Engineer: The target is a tail assembly chaperone from Xanthomonadaceae.

Target sequence: MARIKLLKTRTVVRPCELTQFDEDGKAHQFKVRIRFVVISREQWEAMTNSDDDRLLYDVVVDRIEDEIEGDDGSVLTPEDAKAAIRGDLSLTAQVVDHFMELNFGAAAKNARRSRAR

Starting binder: MSRPEELVELARRAARERIASDEEPGVEPDPEDARAKAREVAEEAGINVDEREVDDIASLFVVLYLADVRNTPPEADMTPRDMQIYLKALMSQ

Folding the sequences together gives this model.
């Protein structure tokens, strides 16, 4: 008899390809492993029906799992790495896109990619 | 038009009107100004909204306004609730 076991983990590490643009507008892609909080249907409904005004990024990003180099060449702490990405609105939006695809599937990502918004 | 679509369109209207009249471009509207603008655009559109919906329009208005002024994706500044309404509006088109 086969039984389906639902995973109890509340986080998942996802390799994410992110894009930065330099001063000339040239794209530079890199990969970073990001630990996301997996949100159940019930948790999502509770969050969306509450007065919770945290940014989605702050809710769903648990930890940056790769080393990020700071301006002085030192390795940022995990908390400072998370904050550094948060400070770049383009990177933040891309990370949120990766979460939405992970948690809700490709249809949710595709719906949000309209440039007409 | 679905209700999420109506709320997002009111927020877009609020953002466009703020940009058109903006004496201090890029300054985040304070919460009370955002709520007042949400009520204003709903009244102009003839759409009855409750206080929760005023909050929703106001929140999305601020997100969409700042994203437009900064030329950045609005998703970076969304709460879970902002994203849920926004996604429902996009998927109902």
């Amino acid at each position: 008899m086969a039984r389906i076991k639902l995973l109890k983990t509340r986080t998942v590490v996802r390799p994410c390809e992110l894009t930065q643009f330099d001063e000339d507008g040239k794209a530079h892609q890199f990969k970073v492993r990001i630990r996301f909080v997996v949100i159940s249907r019930e948790q999502w409904e509770a969050m969306t029906n509450s007065d919770d005004d945290r940014l989605l990024y702050d809710v769903v990003v648990d930890r940056i799992e790769d080393e990020i180099e700071g301006d002085d060449g030192s390795v940022l702490t995990p908390e400072d790495a998370k904050a550094a990405i948060r400070g770049d609105l383009s990177l933040t939006a891309q990370v949120v896109d990766h979460f939405m695809e992970l948690n809700f599937g490709a249809a949710a990502k595709n719906a949000r990619r309209s440039r007409a918004r | 038009m679905s209700r999420p679509e109506e709320l997002v369109e009111l927020a877009r209207r609020a953002a466009r009107e703020r940009i058109a009249s903006d004496e201090e471009p890029g300054v985040e509207p304070d919460p009370e100004d955002a709520r007042a603008k949400a009520r204003e655009v709903a009244e102009e559109a003839g759409i009855n909204v409750d206080e929760r919906e005023v909050d929703d329009i106001a929140s999305l208005f601020v997100v969409l306004y700042l994203a437009d002024v900064r030329n950045t994706p609005p998703e970076a500044d969304m709460t879970p609730r902002d994203m849920q309404i926004y996604l429902k509006a996009l998927m109902s088109q």

Analyst: All the structures and binding outcomes here are computed by a model, and none is measured.

Engineer: The first round makes R12E, P73Q and L87I. The binder's Arg12 has no steady contact, Pro73 rests on target Ala93, and Leu87 on target Ala108. Would these edits be a step backward?

Analyst: Yes, predicted binding worsens sharply, so the starting binder remains the working design. Glu12 forms a salt bridge with target Arg115, Gln73 keeps Ala93, and Ile87 moves to target Trp44 and Met100. The binder's Pro80 loses Trp44. Branching at 87 or a looser loop at 73 could be responsible, but neither is isolated.

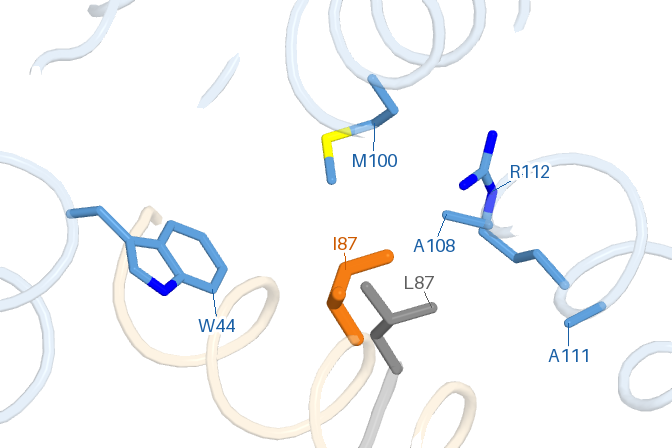
L87I near target Trp44, Met100 and Ala108, with the old side chain gray, the new one orange and target residues blue. Each close-up shows one of several predicted models, with close polar atoms joined by dashes; the text goes by what most predictions agree on, which may be fewer bonds.

Engineer: Does L87M alone, replacing that same leucine against target Ala108, make the binder less effective?

Analyst: Yes, it is predicted to be less effective, and Leu87 stays. Met87 keeps Ala108 and reaches target Arg112 as well. The added contact doesn't explain the decline, though a more flexible side chain may cost more to hold in place.

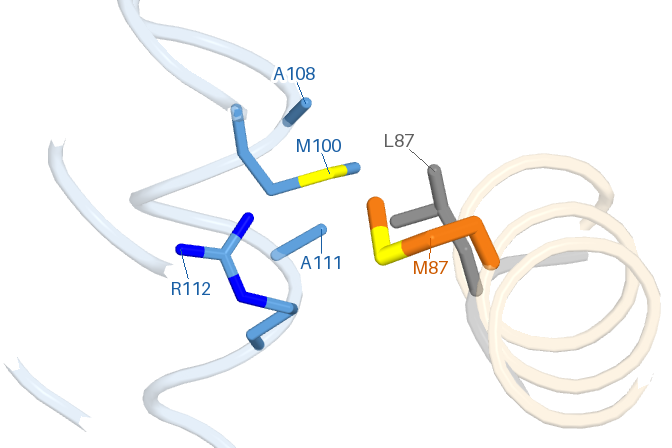
L87M beside target Met100, Ala108 and Arg112.

Engineer: Next come D33E, R52Y and M78L. The binder's Asp33 has no steady contact, Arg52 hydrogen-bonds to the backbone of target Asn49, and Met78 shares a backbone hydrogen bond with target Leu56. Do they compromise recognition?

Analyst: Yes, modelled recognition suffers badly, and the edits are dropped. The binder can't be placed reliably, so there are no new contacts to interpret or use to assign blame.

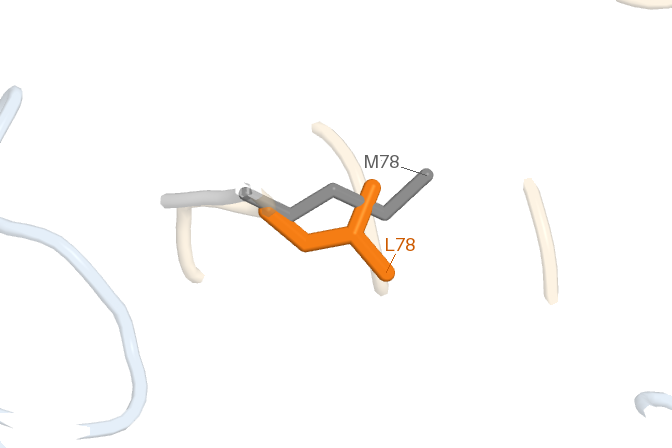
M78L, with no target residue close enough to be drawn.

Engineer: Consider R52W, M83I and L87F. Arg52 and Leu87 have the contacts just described, while the binder's Met83 lies against target Leu56, Met100 and Arg112. Would this be a step backward?

Analyst: Yes, a long one in the predictions, and nothing is kept. Again the binding arrangement is uncertain. Aromatic rings and a branched isoleucine may fit poorly here, but their effects can't be separated.

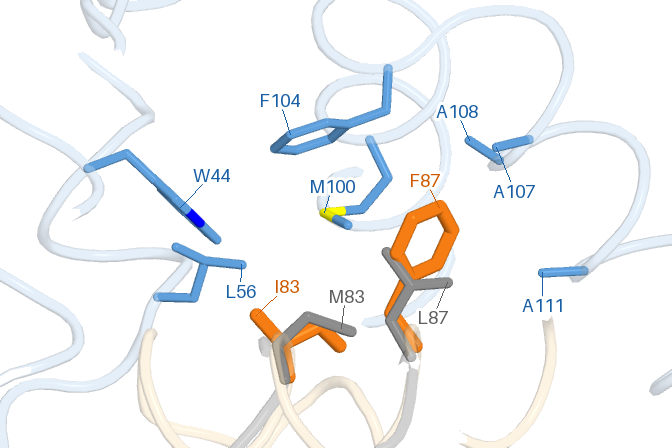
M83I and L87F near target Trp44, Leu56, Met100 and Ala108.

Engineer: Now M78F, T79S and Q84F. The binder's Met78 has its backbone bond to target Leu56, Thr79 touches target Asp53, and Gln84 hydrogen-bonds to target Trp44 while resting on it and Thr48. Is the binder less effective?

Analyst: Yes, it is expected to be far less effective, so these are discarded. No trustworthy complex emerges. A phenylalanine side chain can't make the hydrogen bond of Gln84, which is one possible cause.

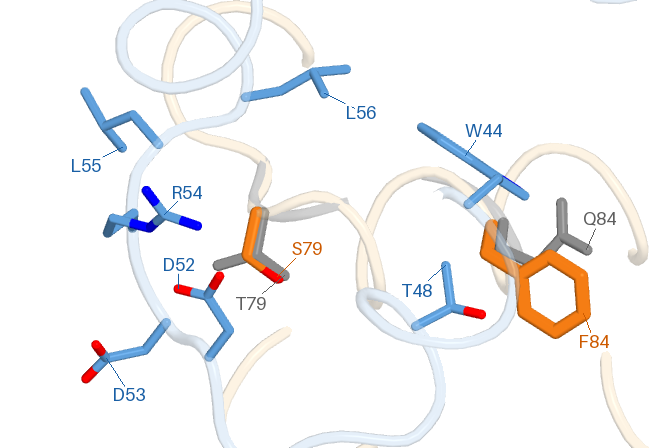
T79S and Q84F near target Trp44, Thr48 and Asp53.

Engineer: Does Q84Y by itself, replacing the glutamine at target Trp44 and Thr48, compromise recognition?

Analyst: Yes, predicted recognition is severely compromised, and Gln84 stays. Tyr84 touches both residues but makes no hydrogen bond to Trp44, and the binder's Pro80 loses its contact with that tryptophan. I infer that this site prefers a compact hydrogen-bond acceptor to a large ring.

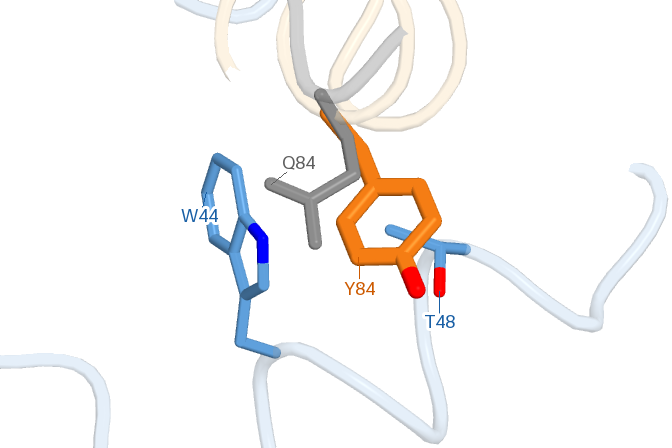
Q84Y beside target Trp44 and Thr48.

Engineer: This round has P80V, R81L and L87F. The binder's Pro80 nestles against target Trp44, Met47 and Leu56, Arg81 touches target Thr48 and hydrogen-bonds to its backbone, and Leu87 meets target Ala108. A step backward?

Analyst: Yes, computed binding worsens greatly, and none is retained. Val80 and Leu81 make backbone hydrogen bonds to target Arg54 and Asp52, respectively, but give up Trp44 and Thr48. Phe87 spreads onto target Met100 and Phe104. The start of the binder's fourth helix may sit differently without its proline, though any of the edits could contribute.

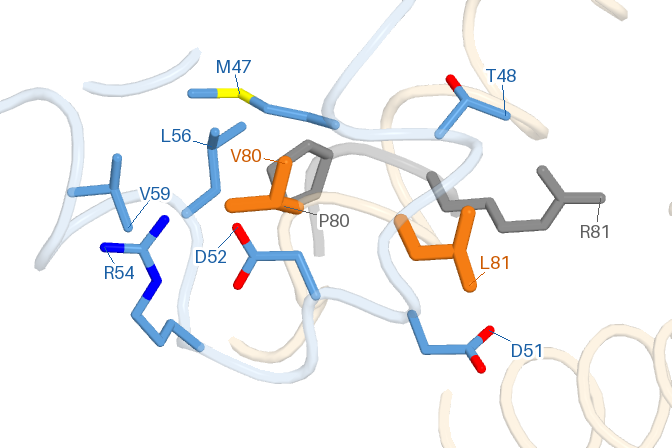
P80V and R81L near target Met47, Thr48, Asp52 and Arg54.

Engineer: In a binder loop, Asp77 only grazes target Leu55 and Leu89. Does D77F make the binder less effective?

Analyst: No, it is predicted to be more effective, and D77F enters the working design. Phe77 settles against Leu89. The binder's Arg70 also reaches Leu89 as Ala76 leaves it, and Glu75 gains target Val96. A nonpolar ring probably suits this leucine better than a carboxylate, which is costly to pull away from water.

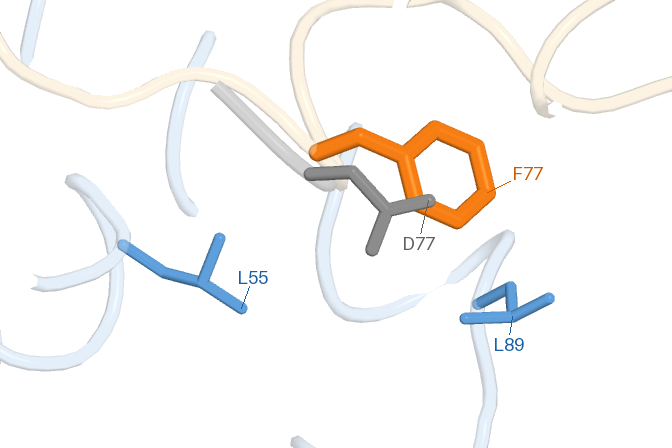
D77F beside target Leu55 and Leu89.

Engineer: Then E5Y, L90E and Q93E. The binder's Glu5 has no steady contact, Leu90 lies along target Ala111, Arg112 and Arg115, and Gln93 hydrogen-bonds to Arg115. Is recognition compromised?

Analyst: No, modelled recognition is essentially unaffected, and the working design stays as it is. Glu90 merely brushes target Ala111 and Ser114, while Tyr5 and Glu93 have no steady partners. The contacts at the binder's tail seem dispensable, unless the edits offset one another.

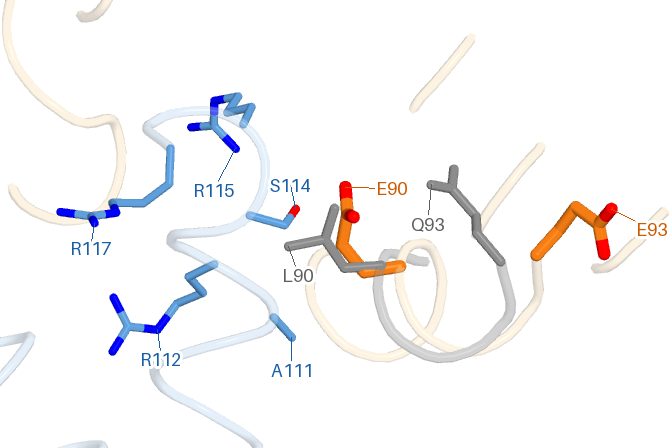
L90E and Q93E near target Ala111, Arg112 and Arg115.

Engineer: The binder's Leu87 now touches target Ala108 and Arg112. Would L87F on its own be a step backward?

Analyst: Yes, predicted binding falls steeply, so leucine remains. Phe87 contacts target Met100, Phe104, Ala107, Ala108 and Ala111, but the binder's Glu75 and Met83 both lose Arg112, including the salt bridge from Glu75. The ring may disturb the neighboring fit. As with methionine here, touching more of the target brings no predicted benefit.

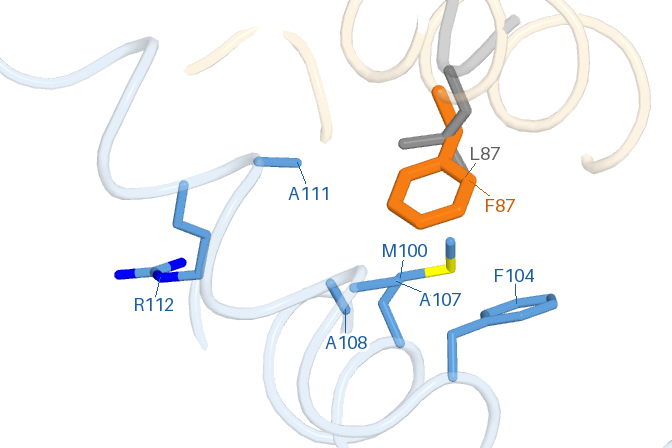
L87F among target Met100, Phe104, Ala108 and Arg112.

Engineer: Glu9, in the binder's first helix, has no steady target contact. Does E9A make the binder less effective?

Analyst: No, it is expected to be about equally effective, and the edit isn't adopted. Ala9 has no steady contact either, so this position probably contributes little to the interface.

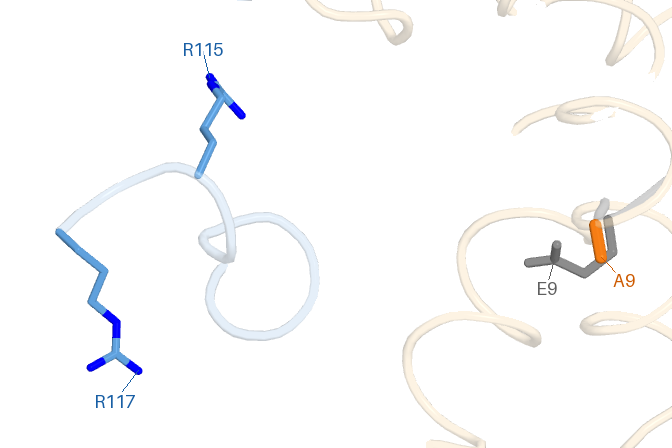
E9A with target Arg115 and Arg117.

Engineer: Take R52G, M78N and Y86V. The binder's Arg52 now just skims target Thr48 and Asn49, Met78 keeps its backbone bond to target Leu56, and Tyr86 has no steady partner. Do they compromise recognition?

Analyst: Yes, heavily, according to the predictions, so they are set aside. Gly52 has no steady contact, Asn78 preserves the backbone bond, and Val86 grazes target Arg112. Elsewhere, the binder's Arg70 loses target Leu89 and Arg81 loses Thr48. The replaced side chains may support the binder's own shape, although that is only an inference.

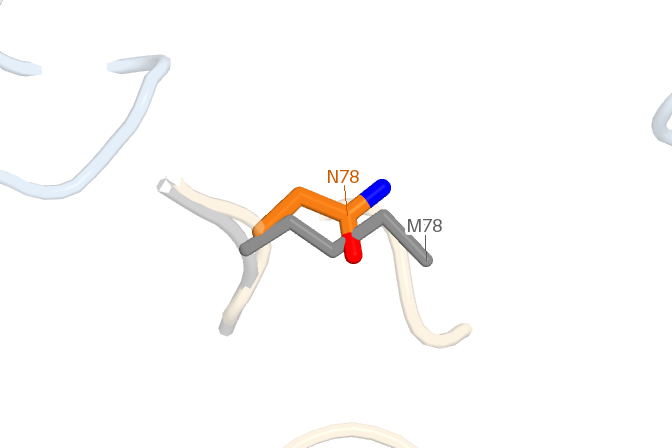
M78N, with no target residue near enough to show.

Engineer: Now D55G, E75Q and Q84D. The binder's Asp55 has no steady contact. Glu75 touches target Val96 and forms a salt bridge with Arg112, but sits near the like charge of target Asp97. Gln84 hydrogen-bonds to target Trp44 and touches Thr48. Would these be a step backward?

Analyst: No, a step forward in predicted binding, and all three join the working design. Gln75 gives up Arg112, lies against target Ala93, Val96 and Asp97, and hydrogen-bonds to Asp97. Asp84 keeps the contacts of glutamine, including the Trp44 bond, and Gly55 has no steady partner. Trading charge repulsion for a hydrogen bond is a plausible reason, but no edit can take the credit alone.

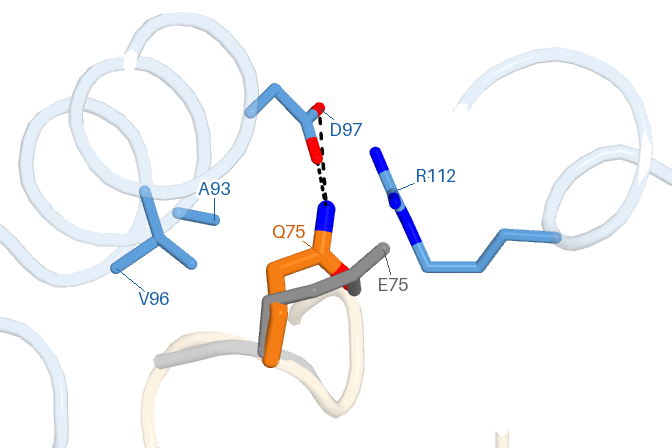
E75Q near target Ala93, Val96, Asp97 and Arg112.

Engineer: What about R70K, M78L and M83D? The binder's Arg70 rests on target Leu89, Met78 bonds through its backbone to target Leu56, and Met83 contacts target Trp44, Leu56 and Met100. Is the binder less effective?

Analyst: Yes, far less effective as modelled, and these aren't carried forward. Lys70 and Leu78 preserve the old contacts. Asp83 keeps its neighbors and adds a salt bridge to target Arg112. Placing a charge among nonpolar side chains may cost more than that bridge repays, though the other edits could also matter.

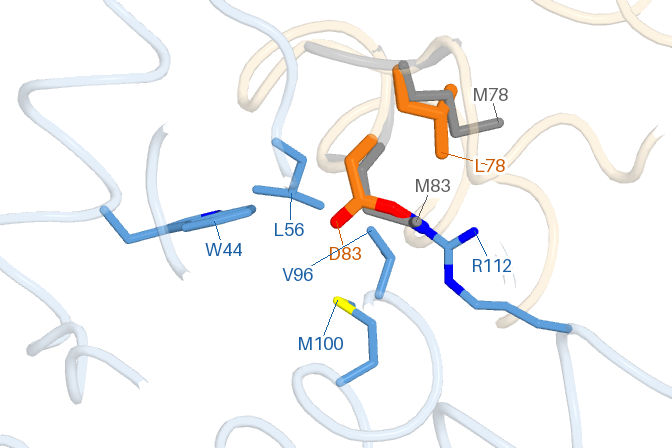
M83D and M78L near target Trp44, Leu56, Met100 and Arg112.

Engineer: Q75Y, A76L and F77L all fall in one binder loop. Gln75 touches target Ala93 and Val96 and hydrogen-bonds to Asp97, Ala76 meets Ala93, and Phe77 covers target Leu89. Is recognition compromised?

Analyst: Yes, predicted recognition deteriorates drastically, and the loop stays as it was. The model finds no dependable placement. Extra bulk at 75 and 76 or loss of the ring at 77 might be responsible, but there are no reliable contacts to tell us.

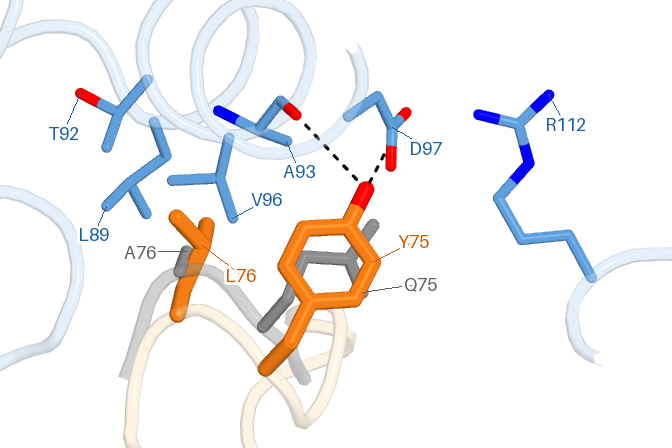
Q75Y and A76L near target Ala93, Val96 and Asp97.

Engineer: Next are R52Y, T72E and M91A. The binder's Arg52 hydrogen-bonds to target Asn49, Thr72 touches target Leu89, and Met91 lightly brushes target Ala107 and Ala111. A step backward?

Analyst: Yes, a large one in computed binding, so none is kept. Tyr52 and Ala91 have no steady contacts, and the binder's Leu87 loses target Met100. Glu72 keeps Leu89 and hydrogen-bonds to the backbone of target Ser90. Its charge beside a leucine may be unfavorable, but the cause is unresolved.

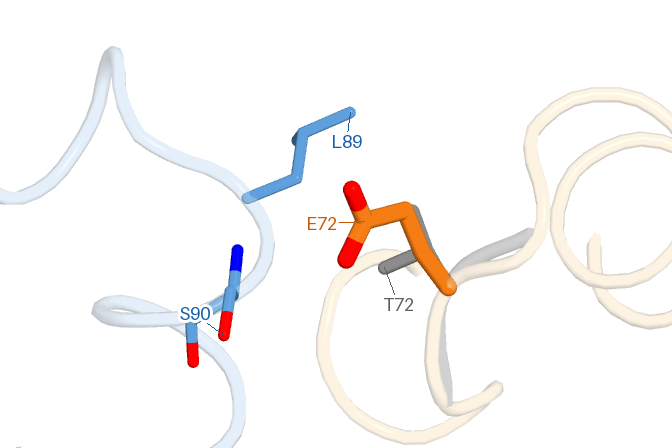
T72E beside target Leu89 and Ser90.

Engineer: The binder's Asp84 hydrogen-bonds to target Trp44 and rests against it and Thr48. Does D84F make the binder less effective?

Analyst: Yes, it is predicted to be less effective, and aspartate stays. Phe84 keeps Thr48 but loses Trp44 altogether. Together with the tyrosine result, this suggests that accepting a hydrogen bond from the tryptophan matters more than offering it an aromatic neighbor.

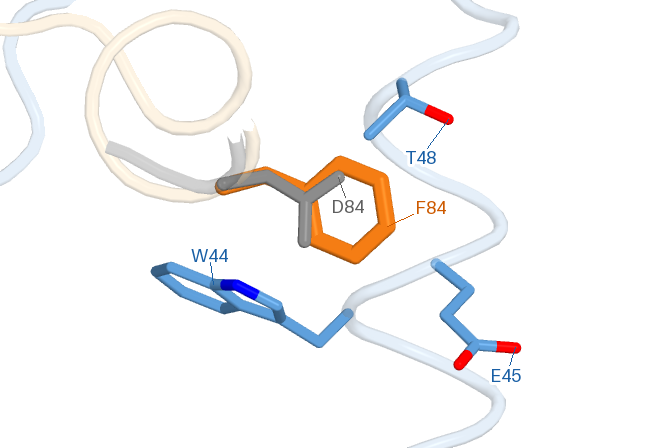
D84F near target Trp44, Glu45 and Thr48.

Engineer: Does R52K, replacing the binder arginine that hydrogen-bonds to target Asn49, compromise recognition?

Analyst: No, modelled recognition is about the same, and Arg52 is retained. Lys52 makes only glancing contact with Asn49, so that hydrogen bond appears unnecessary, at least when a long, positively charged side chain remains.

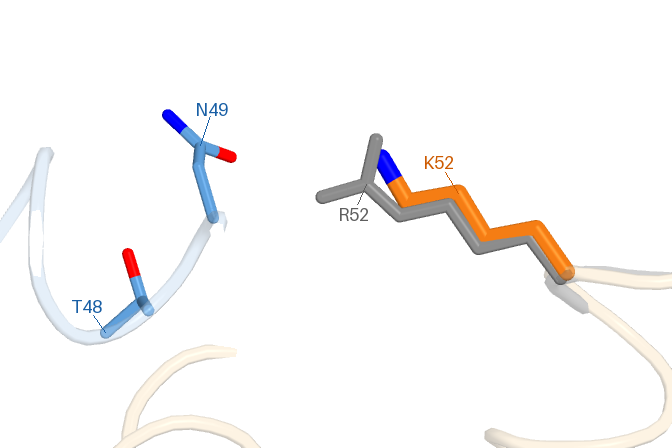
R52K beside target Thr48 and Asn49.

Engineer: Which design is best overall, and what does this target want?

Analyst: The best carries D55G, E75Q, D77F and Q84D. It is predicted to bind far better than the starting binder, and its interface is modelled with confidence.

Final binder: MSRPEELVELARRAARERIASDEEPGVEPDPEDARAKAREVAEEAGINVDEREVGDIASLFVVLYLADVRNTPPQAFMTPRDMDIYLKALMSQ

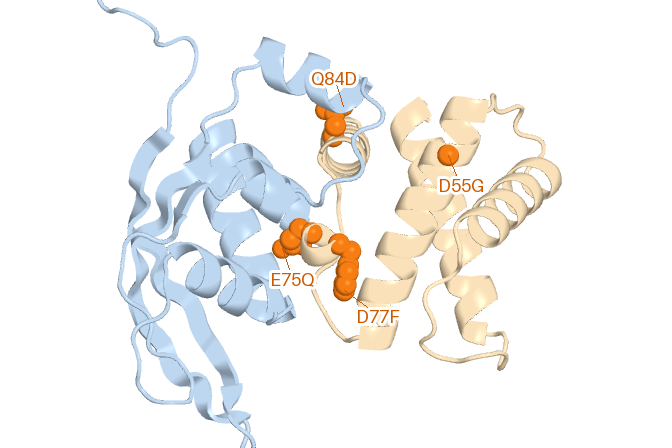
The whole final complex, with the target pale blue, the binder pale orange and the side chains that differ from the start as orange spheres.

Analyst: The predictions favor an interface carried by the binder's fourth helix and the loop before it. In the loop, they favor phenylalanine at 77 against target Leu89. The best design also has a neutral hydrogen-bonding residue at 75 beside target Asp97, a small Ala76 against target Ala93, and a backbone bond from Met78 to target Leu56.

In the helix, they favor keeping Pro80 and Met83 against the nonpolar surface formed by target Trp44, Met47, Leu56, Val59 and Met100, with Arg81 at target Thr48. That evidence comes from combined edits. Single edits give firmer support to a compact acceptor at 84, aspartate or glutamine, facing Trp44, and to leucine at 87. Binder positions 9 and 90 look tolerant, and 52 accepts arginine or lysine.

The predictions argue against aromatic rings at 84, methionine or phenylalanine at 87 and, less certainly, a negative charge at 75 or 83.